# Antibody Fv variants against a bacterial glyoxalase

Target, a bacterial glyoxalase: MTEKKRPSKSHVAFEAKNKKQVDAWYKAALKAGAKDNGGPGYRTEYWPGYYAAFVYDPDGHNIEVVWWDYSKVAKKRK

Starting Fv, numbered sequentially along the heavy (H:) and light (L:) chains: VH: QVQLQQSGGGSVKPGGSLKLSCSASGFTLEDYQLSWVRQTPEKRLEWVASMDDEEDIYYPDTVKGRFTISRDTVKNIVYLQMSSLRSEDTAMYYCVRTLRFDIYWGQGTTVTVSS VL: DVLLTQTPLSLPVSLGEQASISCRSSQSLLGPFGVNLLEWYLQKPGQSPKLLIYKASDRASGVPDRFSGSGSGTDFTLKISRVEAEDLGIYYCFQLRHLPWTFGGGTKLEIK

In silico complex, binder last:
């Protein structure tokens, strides 16, 4: 059996209505067999006000749910 | 019931000062971004000040150093202190409350700066 | 500063016609997720501006489905599939991707 080059991983992201929805999604995803890729929390290294959680689905795709305050996106400086 | 009731406008000569007030009811000020947006006589809209829920404050260069946004969370009032006013500052001033896409505008307060 | 250029400046239409308004940005408005941080507002005569569209394409609460937003990056469009009398006023695009936050110059929608 010849080993194939893997396809590129994809990143699919969904926006939550609030932080509790991010937390609930993460717990449900892990209970359903998804693999942990980062628990709920602020990702201040990305953007101010960016609260997200990450899992891998069974095919290895990075799935993210985020709540973020769009009013703070522009304030981030390098 | 959310309300933003504005006051404090008027006429002033160049170099003068005014303090605008925006009295809030039906919500807690500190949970929201509070902004001032002005509309010129030509109907252009211009953002001029914001304070977010973490008390970070932002101004465009056109007003920086002349305008100061503040809030009184006991009285539930947002202020815009305007100093060194110029004729270009003549506009209708709106206070605006924002949380994500929940956006509420006050009724507006007119400021006129003329000789 | 990001310049938002709206066209046309004035848009006369008959009731029931489609209207289309363009907003072009001098810089990309893409943020996290590839989300476009562009909003559309309507200011009806004698009123404060009111949010219609956020994230370039999402309708605000209570906005009829005859309003739709599209576009990405620097080129954005607001369409009204069947103009009604209550749709008259000045439409503004607004970007919140870059400080200072800036508005477009406005498009006045009016009846022929």
């Amino acid at each position: 059996m010849t080993e194939k080059k893997r396809p590129s991983k994809s990143h699919v992201a969904f926006e939550a209505k609030n932080k509790k929805q991010v937390d609930a999604w993460y717990k449900a995803a892990l209970k359903a067999g998804a693999k942990d890729n980062g628990g709920p929390g602020y990702r201040t290294e990305y953007w101010p006000g960016y609260y997200a959680a990450f899992v891998y689905d069974p095919d290895g795709h990075n799935i993210e749910v985020v709540w973020w305050d769009y009013s703070k996106v522009a304030k981030k400086r390098k | 019931q959310v309300q933003l009731q504005q006051s404090g406008g008027g006429s002033v000569k160049p170099g003068g000062s005014l303090k605008l007030s925006c009295s809030a009811s039906g919500f807690t000020l500190e949970d929201y971004q509070l902004s001032w947006v002005r509309q010129t006589p030509e109907k252009r809209l211009e953002w001029v000040a914001s304070m977010d829920d973490e008390e970070d404050i932002y101004y465009p260069d056109t007003v920086k150093g002349r305008f100061t946004i503040s809030r009184d969370t006991v009285k539930n009032i947002v202020y815009l202190q305007m100093s060194s006013l110029r004729s270009e500052d003549t506009a209708m001033y709106y206070c605006v409350r924002t949380l994500r896409f929940d956006i509420y505008w006050g009724q507006g307060t007119t400021v006129t700066v003329s000789s | 500063d990001v310049l938002l250029t709206q066209t046309p400046l004035s848009l006369p239409v008959s009731l029931g016609e489609q209207a289309s308004i363009s907003c072009r940005s001098s810089q990309s408005l893409l943020g996290p997720f590839g989300v476009n941080l562009l909003e559309w507002y309507l200011q009806k005569p004698g009123q404060s501006p009111k949010l219609l569209i956020y994230k370039a394409s999402d309708r605000a609460s209570g906005v009829p489905d005859r309003f739709s937003g599209s576009g990405s990056g620097t080129d954005f469009t607001l369409k009204i599939s069947r103009v009604e009398a209550e749709d008259l006023g000045i439409y503004y695009c607004f970007q919140l991707r870059h400080l200072p936050w800036t508005f477009g110059g406005g498009t006045k929608l009016e009846i022929k």

All structures and binding effects here are computed and would need experimental confirmation.

## L:P32->F + L:F33->V + L:L37->M

Under these edits, predicted binding was worse than for the starting design, which remained the template. In CDR-L1, L:P32 had rested against target W47, W68 and V73, L:F33 against W68, and L:L37 against Y70 and V73. The replacements were also nonpolar, suggesting a problem of shape, though the variant could not be placed reliably.

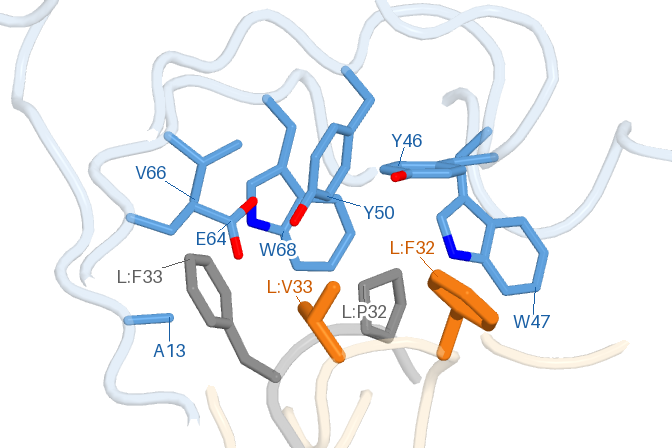
L:P32->F and L:F33->V overlaid on the template's pose near target W47 and W68, with old side chains gray, new ones orange and target residues blue. The close-ups each come from a single predicted structure, whose polar contacts are dashed; the text goes by what most predictions agree on, which may be fewer bonds.

## H:D53->N + H:E54->S + H:Y58->T

Engineered into the template, these CDR-H2 edits were predicted to loosen binding. H:D53 had formed a salt bridge with target K72, H:E54 had bridged K72 and K75, and H:Y58 had lain against K75. No dependable pose emerged, but removing two carboxylates beside these lysines plausibly cost attraction.

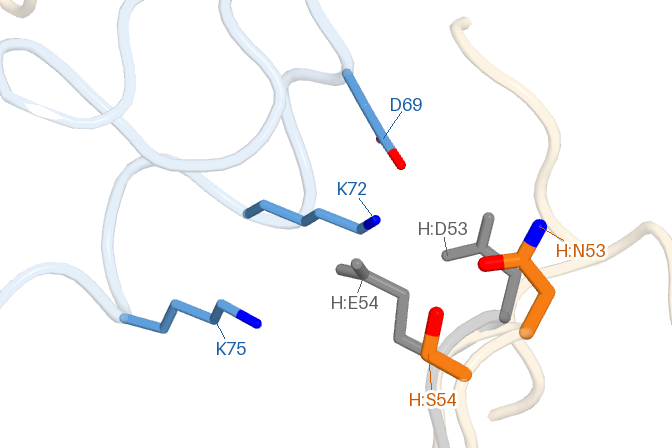
H:D53->N and H:E54->S overlaid on the template's pose near target D69, K72 and K75.

## H:D53->E + H:D56->N + H:Y58->D

This variant was a better predicted binder and became the template. The longer H:E53 kept the salt bridge to target K72, added one to K19 and hydrogen-bonded to Y42, although it remained near the like-charged D69. H:N56 gave up its predecessor's bridge to K75, while H:D58 made one where tyrosine had only packed. Another bridge to K72 passed from H:E54 to H:D52. The acids may have been better placed among the lysines, but no edit was isolated.

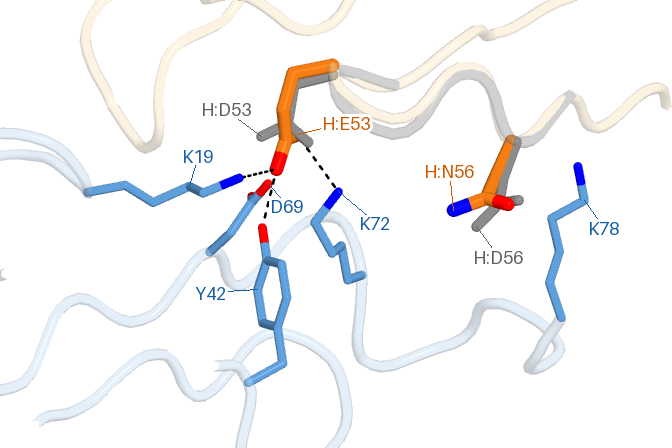
H:D53->E and H:D56->N near target K19, Y42, D69 and K72, with the old binder overlaid on the new pose.

## H:R100->P + L:P32->T + L:R97->Y

The modelled hold on the target became much looser. In CDR-H3, H:R100 had paired with target E15, hydrogen-bonded to the A16 backbone and lain along W67, W68 and Y70. L:P32 had touched W47, W68 and V73, and L:R97 had touched V73. Proline lacks arginine's reach and restricts the backbone, but without a credible pose the cause stayed open.

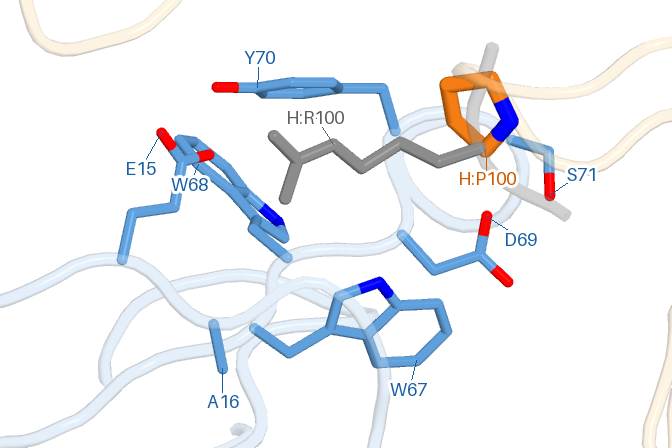
H:R100->P overlaid on the template's pose near target E15, A16, W67 and Y70.

## H:E54->Q + H:F101->L + L:L37->Y

In the predictions, these edits appeared to compromise binding severely. H:E54 had sat against target Y42, H:F101 against Y70, and L:L37 against Y70 and V73. Tyrosine may have been too bulky at L:37, and glutamine removed a charge, but the variant's placement was too uncertain to check either idea.

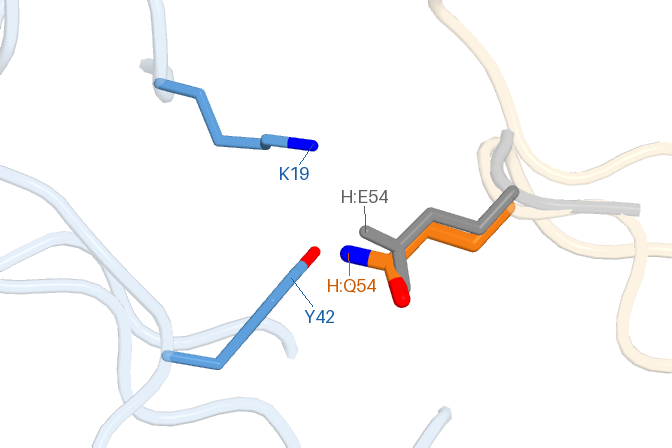
H:E54->Q overlaid on the template's pose near target K19 and Y42.

## H:S50->G + H:E55->S + L:R97->K

With these edits, computed binding was far worse, and no clear pose was found. Glycine removed the H:S50 hydroxyl that had hydrogen-bonded to target K75. H:E55 had made no persistent contact, while L:R97 had leaned on V73. Lysine kept that position's charge, so the lost hydrogen bond or an altered fit might have mattered.

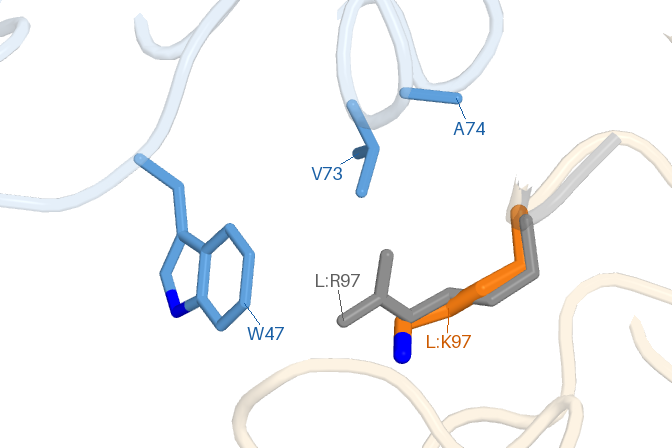
L:R97->K overlaid on the template's pose near target W47, V73 and A74.

## H:R100->A + L:H98->F

Introduced into the template, this pair was predicted to weaken binding greatly. Alanine could not reproduce the H:R100 salt bridge to target E15 or its long contact with the aromatic residues. L:H98, in CDR-L3, had only grazed A74. With no trustworthy pose, the two effects could not be separated.

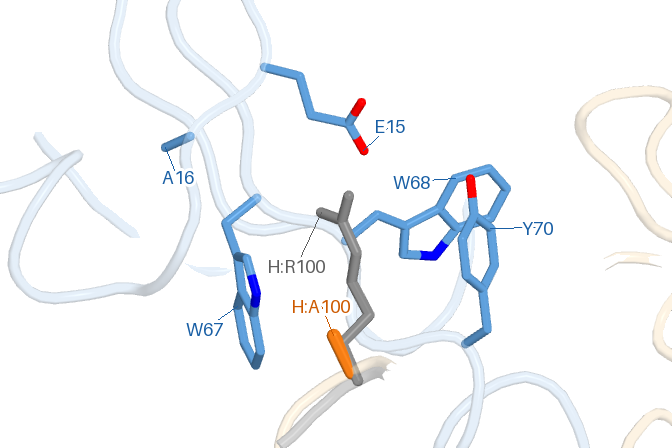
H:R100->A overlaid on the template's pose near target E15, W67, W68 and Y70.

## H:D58->Y + L:L99->M + L:W101->Y

This variant was a much poorer predicted binder than the template and had no settled pose. All three positions had met target K75: H:D58 through a salt bridge, L:L99 and L:W101 through packing that extended to A74 and S71, respectively. Restoring tyrosine at H:58 while reshaping the other two probably disturbed the lysine's surroundings.

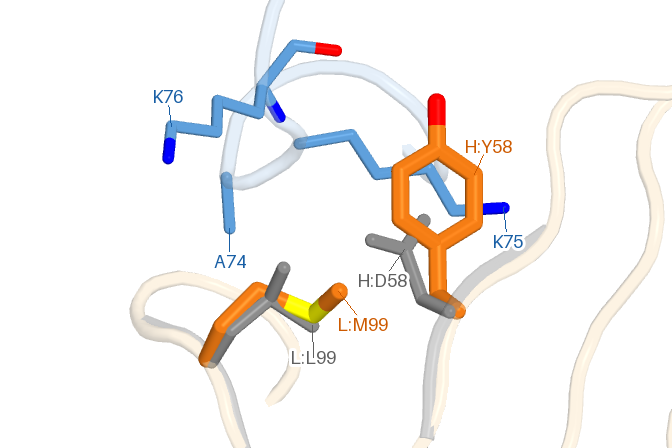
H:D58->Y and L:L99->M overlaid on the template's pose near target A74 and K75.

## H:E54->L + L:F33->L + L:L99->F

The effect on the predicted hold was a marked loosening. H:E54 had contacted target Y42, L:F33 the W47 and W68 rings, and L:L99 both A74 and K75. Losing an aromatic partner for the tryptophans or crowding A74 could have contributed, though no reliable pose showed it.

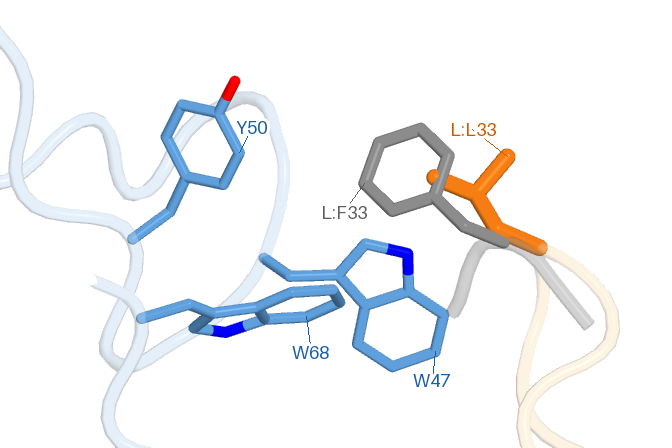
L:F33->L overlaid on the template's pose near target W47, Y50 and W68.

## H:L99->E + H:R100->A + L:L37->I

By computation, these edits appeared to boost binding, and the variant became the template. H:E99 kept leucine's contact with target W67 and added a hydrogen bond to the K19 backbone. H:A100 lost arginine's bridge to E15, but lay against D69 and Y70 and hydrogen-bonded to D69 through its own backbone. L:I37 touched Y70 and V73 as leucine had.

Elsewhere, H:F101 reached K17 and L:E39 reached Y70, while H:D52 lost its bridge to K72. Since H:R100->A had also been in a much weaker variant, arginine was evidently dispensable, with the result depending on the accompanying edits.

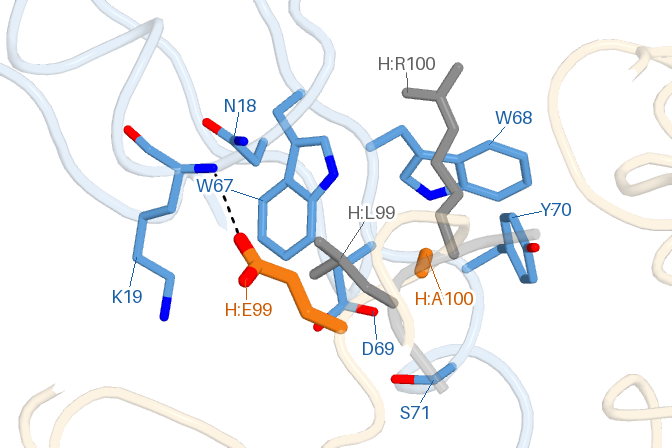
H:R100->A and H:L99->E near target K19, W67, D69 and Y70.

## H:S50->K + L:L96->I

Under this pair, expected binding was far worse. H:S50 had hydrogen-bonded to target K75, so lysine there may have brought two positive charges together. L:L96 had fitted against Y70 and S71, where isoleucine would branch closer to the backbone. Neither effect could be confirmed from the uncertain pose.

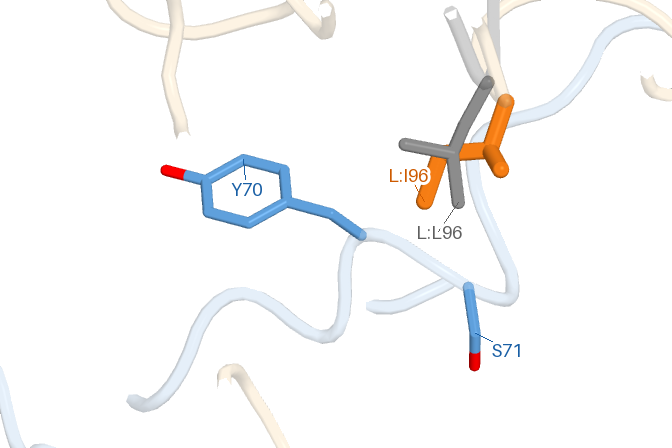
L:L96->I near target Y70 and S71.

## H:S50->I + L:W101->Y

Built into the template, these edits were predicted to loosen binding sharply, leaving no convincing pose. Isoleucine could not hydrogen-bond to target K75 as H:S50 had, and tyrosine offered S71 and K75 a smaller ring than L:W101. Both positions had now been changed repeatedly in weaker variants, although never alone.

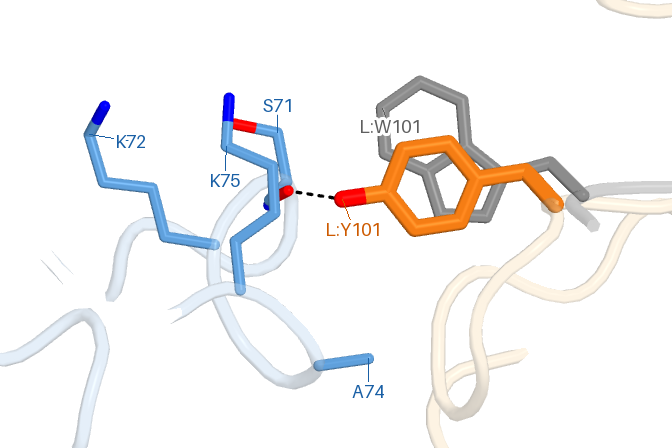
L:W101->Y near target S71, K72 and K75.

## H:Y32->F + H:F101->P

This variant was a far better predicted binder and became the template. In CDR-H1, H:F32 settled against target K19, whereas tyrosine had made no lasting contact. H:P101 only brushed K17, N18 and W67, where phenylalanine had packed against K17, W67 and Y70. H:E99 gained contact with D69, and L:K55 lost its bridge to E15. These contacts hardly explained so large a gain, though proline might have stiffened CDR-H3 in a favorable shape.

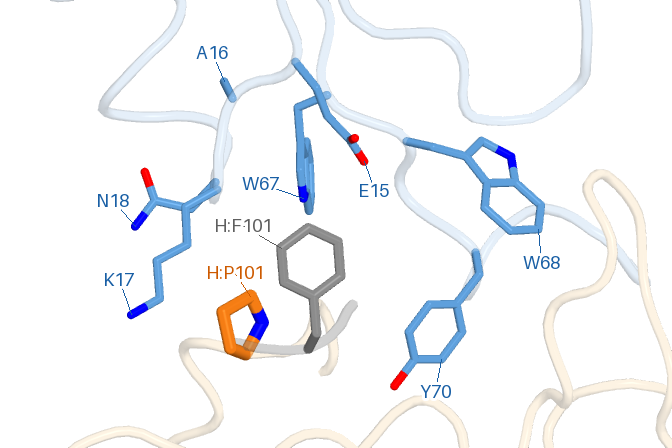
H:F101->P near target K17, N18, W67 and Y70.

## H:E53->V + H:E99->H + L:H98->F

The computed hold became much weaker. In the template, H:E53 and H:E99 each bridged target K19 and K72, and H:E53 also hydrogen-bonded to Y42. L:H98 scarcely reached A74. Removing both acids was a likely cause, but the variant gave no usable pose, and L:H98->F had also appeared in an earlier large decline.

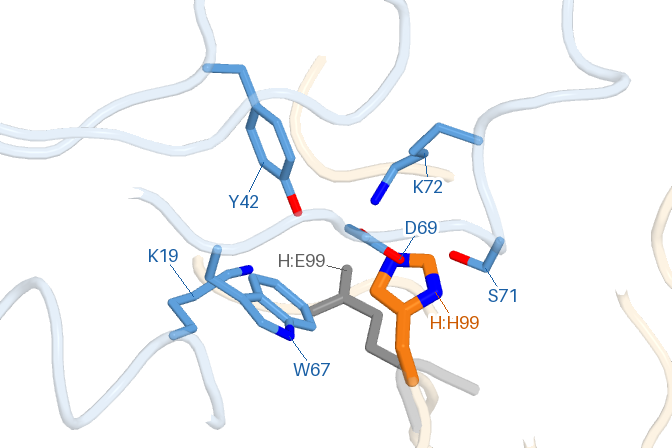
H:E99->H overlaid on the template's pose near target K19, D69 and K72.

## H:Q33->S + L:F33->L + L:I37->G

In the model, these edits appeared to impair binding heavily. H:Q33 had hydrogen-bonded to target S71 and lain against K72, whereas serine hydrogen-bonded to K72. L:L33 still contacted W47 and W68, but L:G37 lost V73 and hardly reached Y70. L:K55 and L:L96 made new contacts with Y70, while H:S50 and H:D58 both let go of K75. A gap at L:37 and a less anchored K75 could account for the decline.

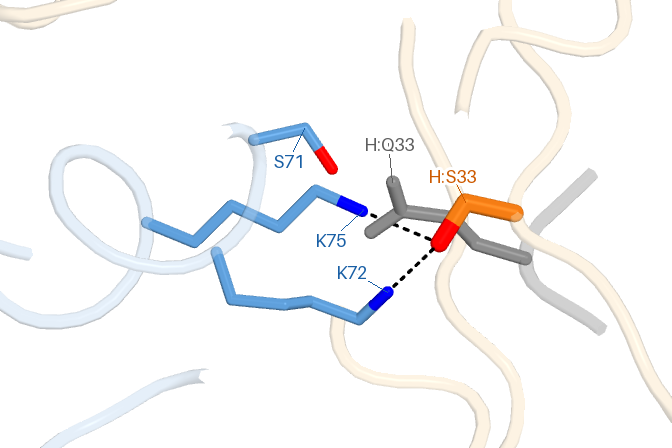
H:Q33->S near target S71, K72 and K75.

## H:Q33->I + H:E53->L + H:P101->L

With these edits, predicted binding was far worse, and the pose was unresolved. Nonpolar side chains could not replace the H:Q33 hydrogen bond to target S71 or the polar links from H:E53 to K19, K72 and Y42. H:P101 had made only glancing contacts, but leucine would have relaxed any constraint it placed on the loop.

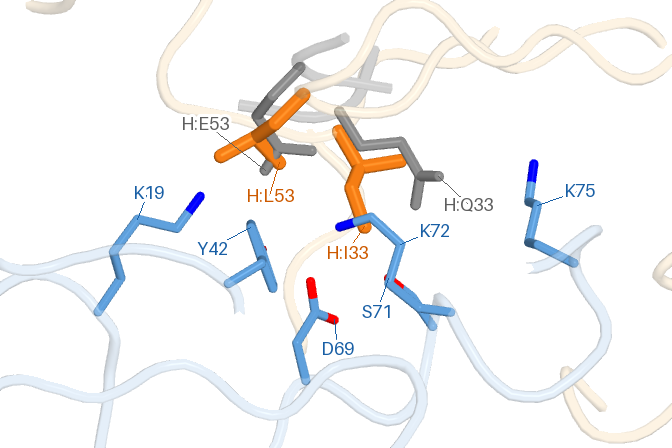
H:E53->L and H:Q33->I overlaid on the template's pose near target K19, Y42, S71 and K72.

## The final design and what the target favored

The best design carried H:Y32->F + H:D53->E + H:D56->N + H:Y58->D + H:L99->E + H:R100->A + H:F101->P + L:L37->I. It was predicted to bind far better than the start, with moderate confidence in its interface.

Final sequence: VH: QVQLQQSGGGSVKPGGSLKLSCSASGFTLEDFQLSWVRQTPEKRLEWVASMDEEENIDYPDTVKGRFTISRDTVKNIVYLQMSSLRSEDTAMYYCVRTEAPDIYWGQGTTVTVSS VL: DVLLTQTPLSLPVSLGEQASISCRSSQSLLGPFGVNILEWYLQKPGQSPKLLIYKASDRASGVPDRFSGSGSGTDFTLKISRVEAEDLGIYYCFQLRHLPWTFGGGTKLEIK

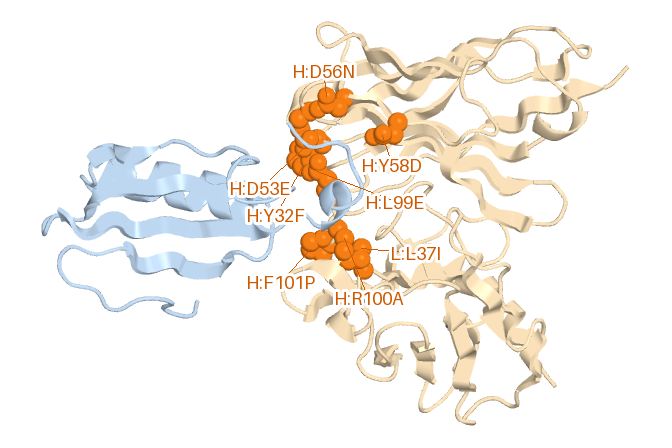
The whole final complex, with the target pale blue, the binder pale orange and side chains that differ from the start as orange spheres.

The predictions favored heavy-chain acids facing the target's lysines: glutamates at H:53 and H:99 for K19 and K72, tolerated despite nearby D69, and aspartate at H:58 for K75. Polar H:S50 and H:Q33 supplied hydrogen bonds to K75 and S71, and H:F32 lay against K19. Compact alanine and proline suited H:100 and H:101 in this combination, and salt bridges to E15 were not required.

On the light chain, the predictions favored closely fitted nonpolar side chains: L:P32 and L:F33 on target W47 and W68, isoleucine or leucine at L:37 on Y70 and V73, and L:L96, L:L99 and L:W101 along S71, A74 and K75.

Because edits always came in groups, single-position preferences remained inferences. Taken together, the predictions argued against stripping the acids around K19 and K72, replacing H:S50 or H:Q33, and enlarging or hollowing out the light chain's nonpolar patch.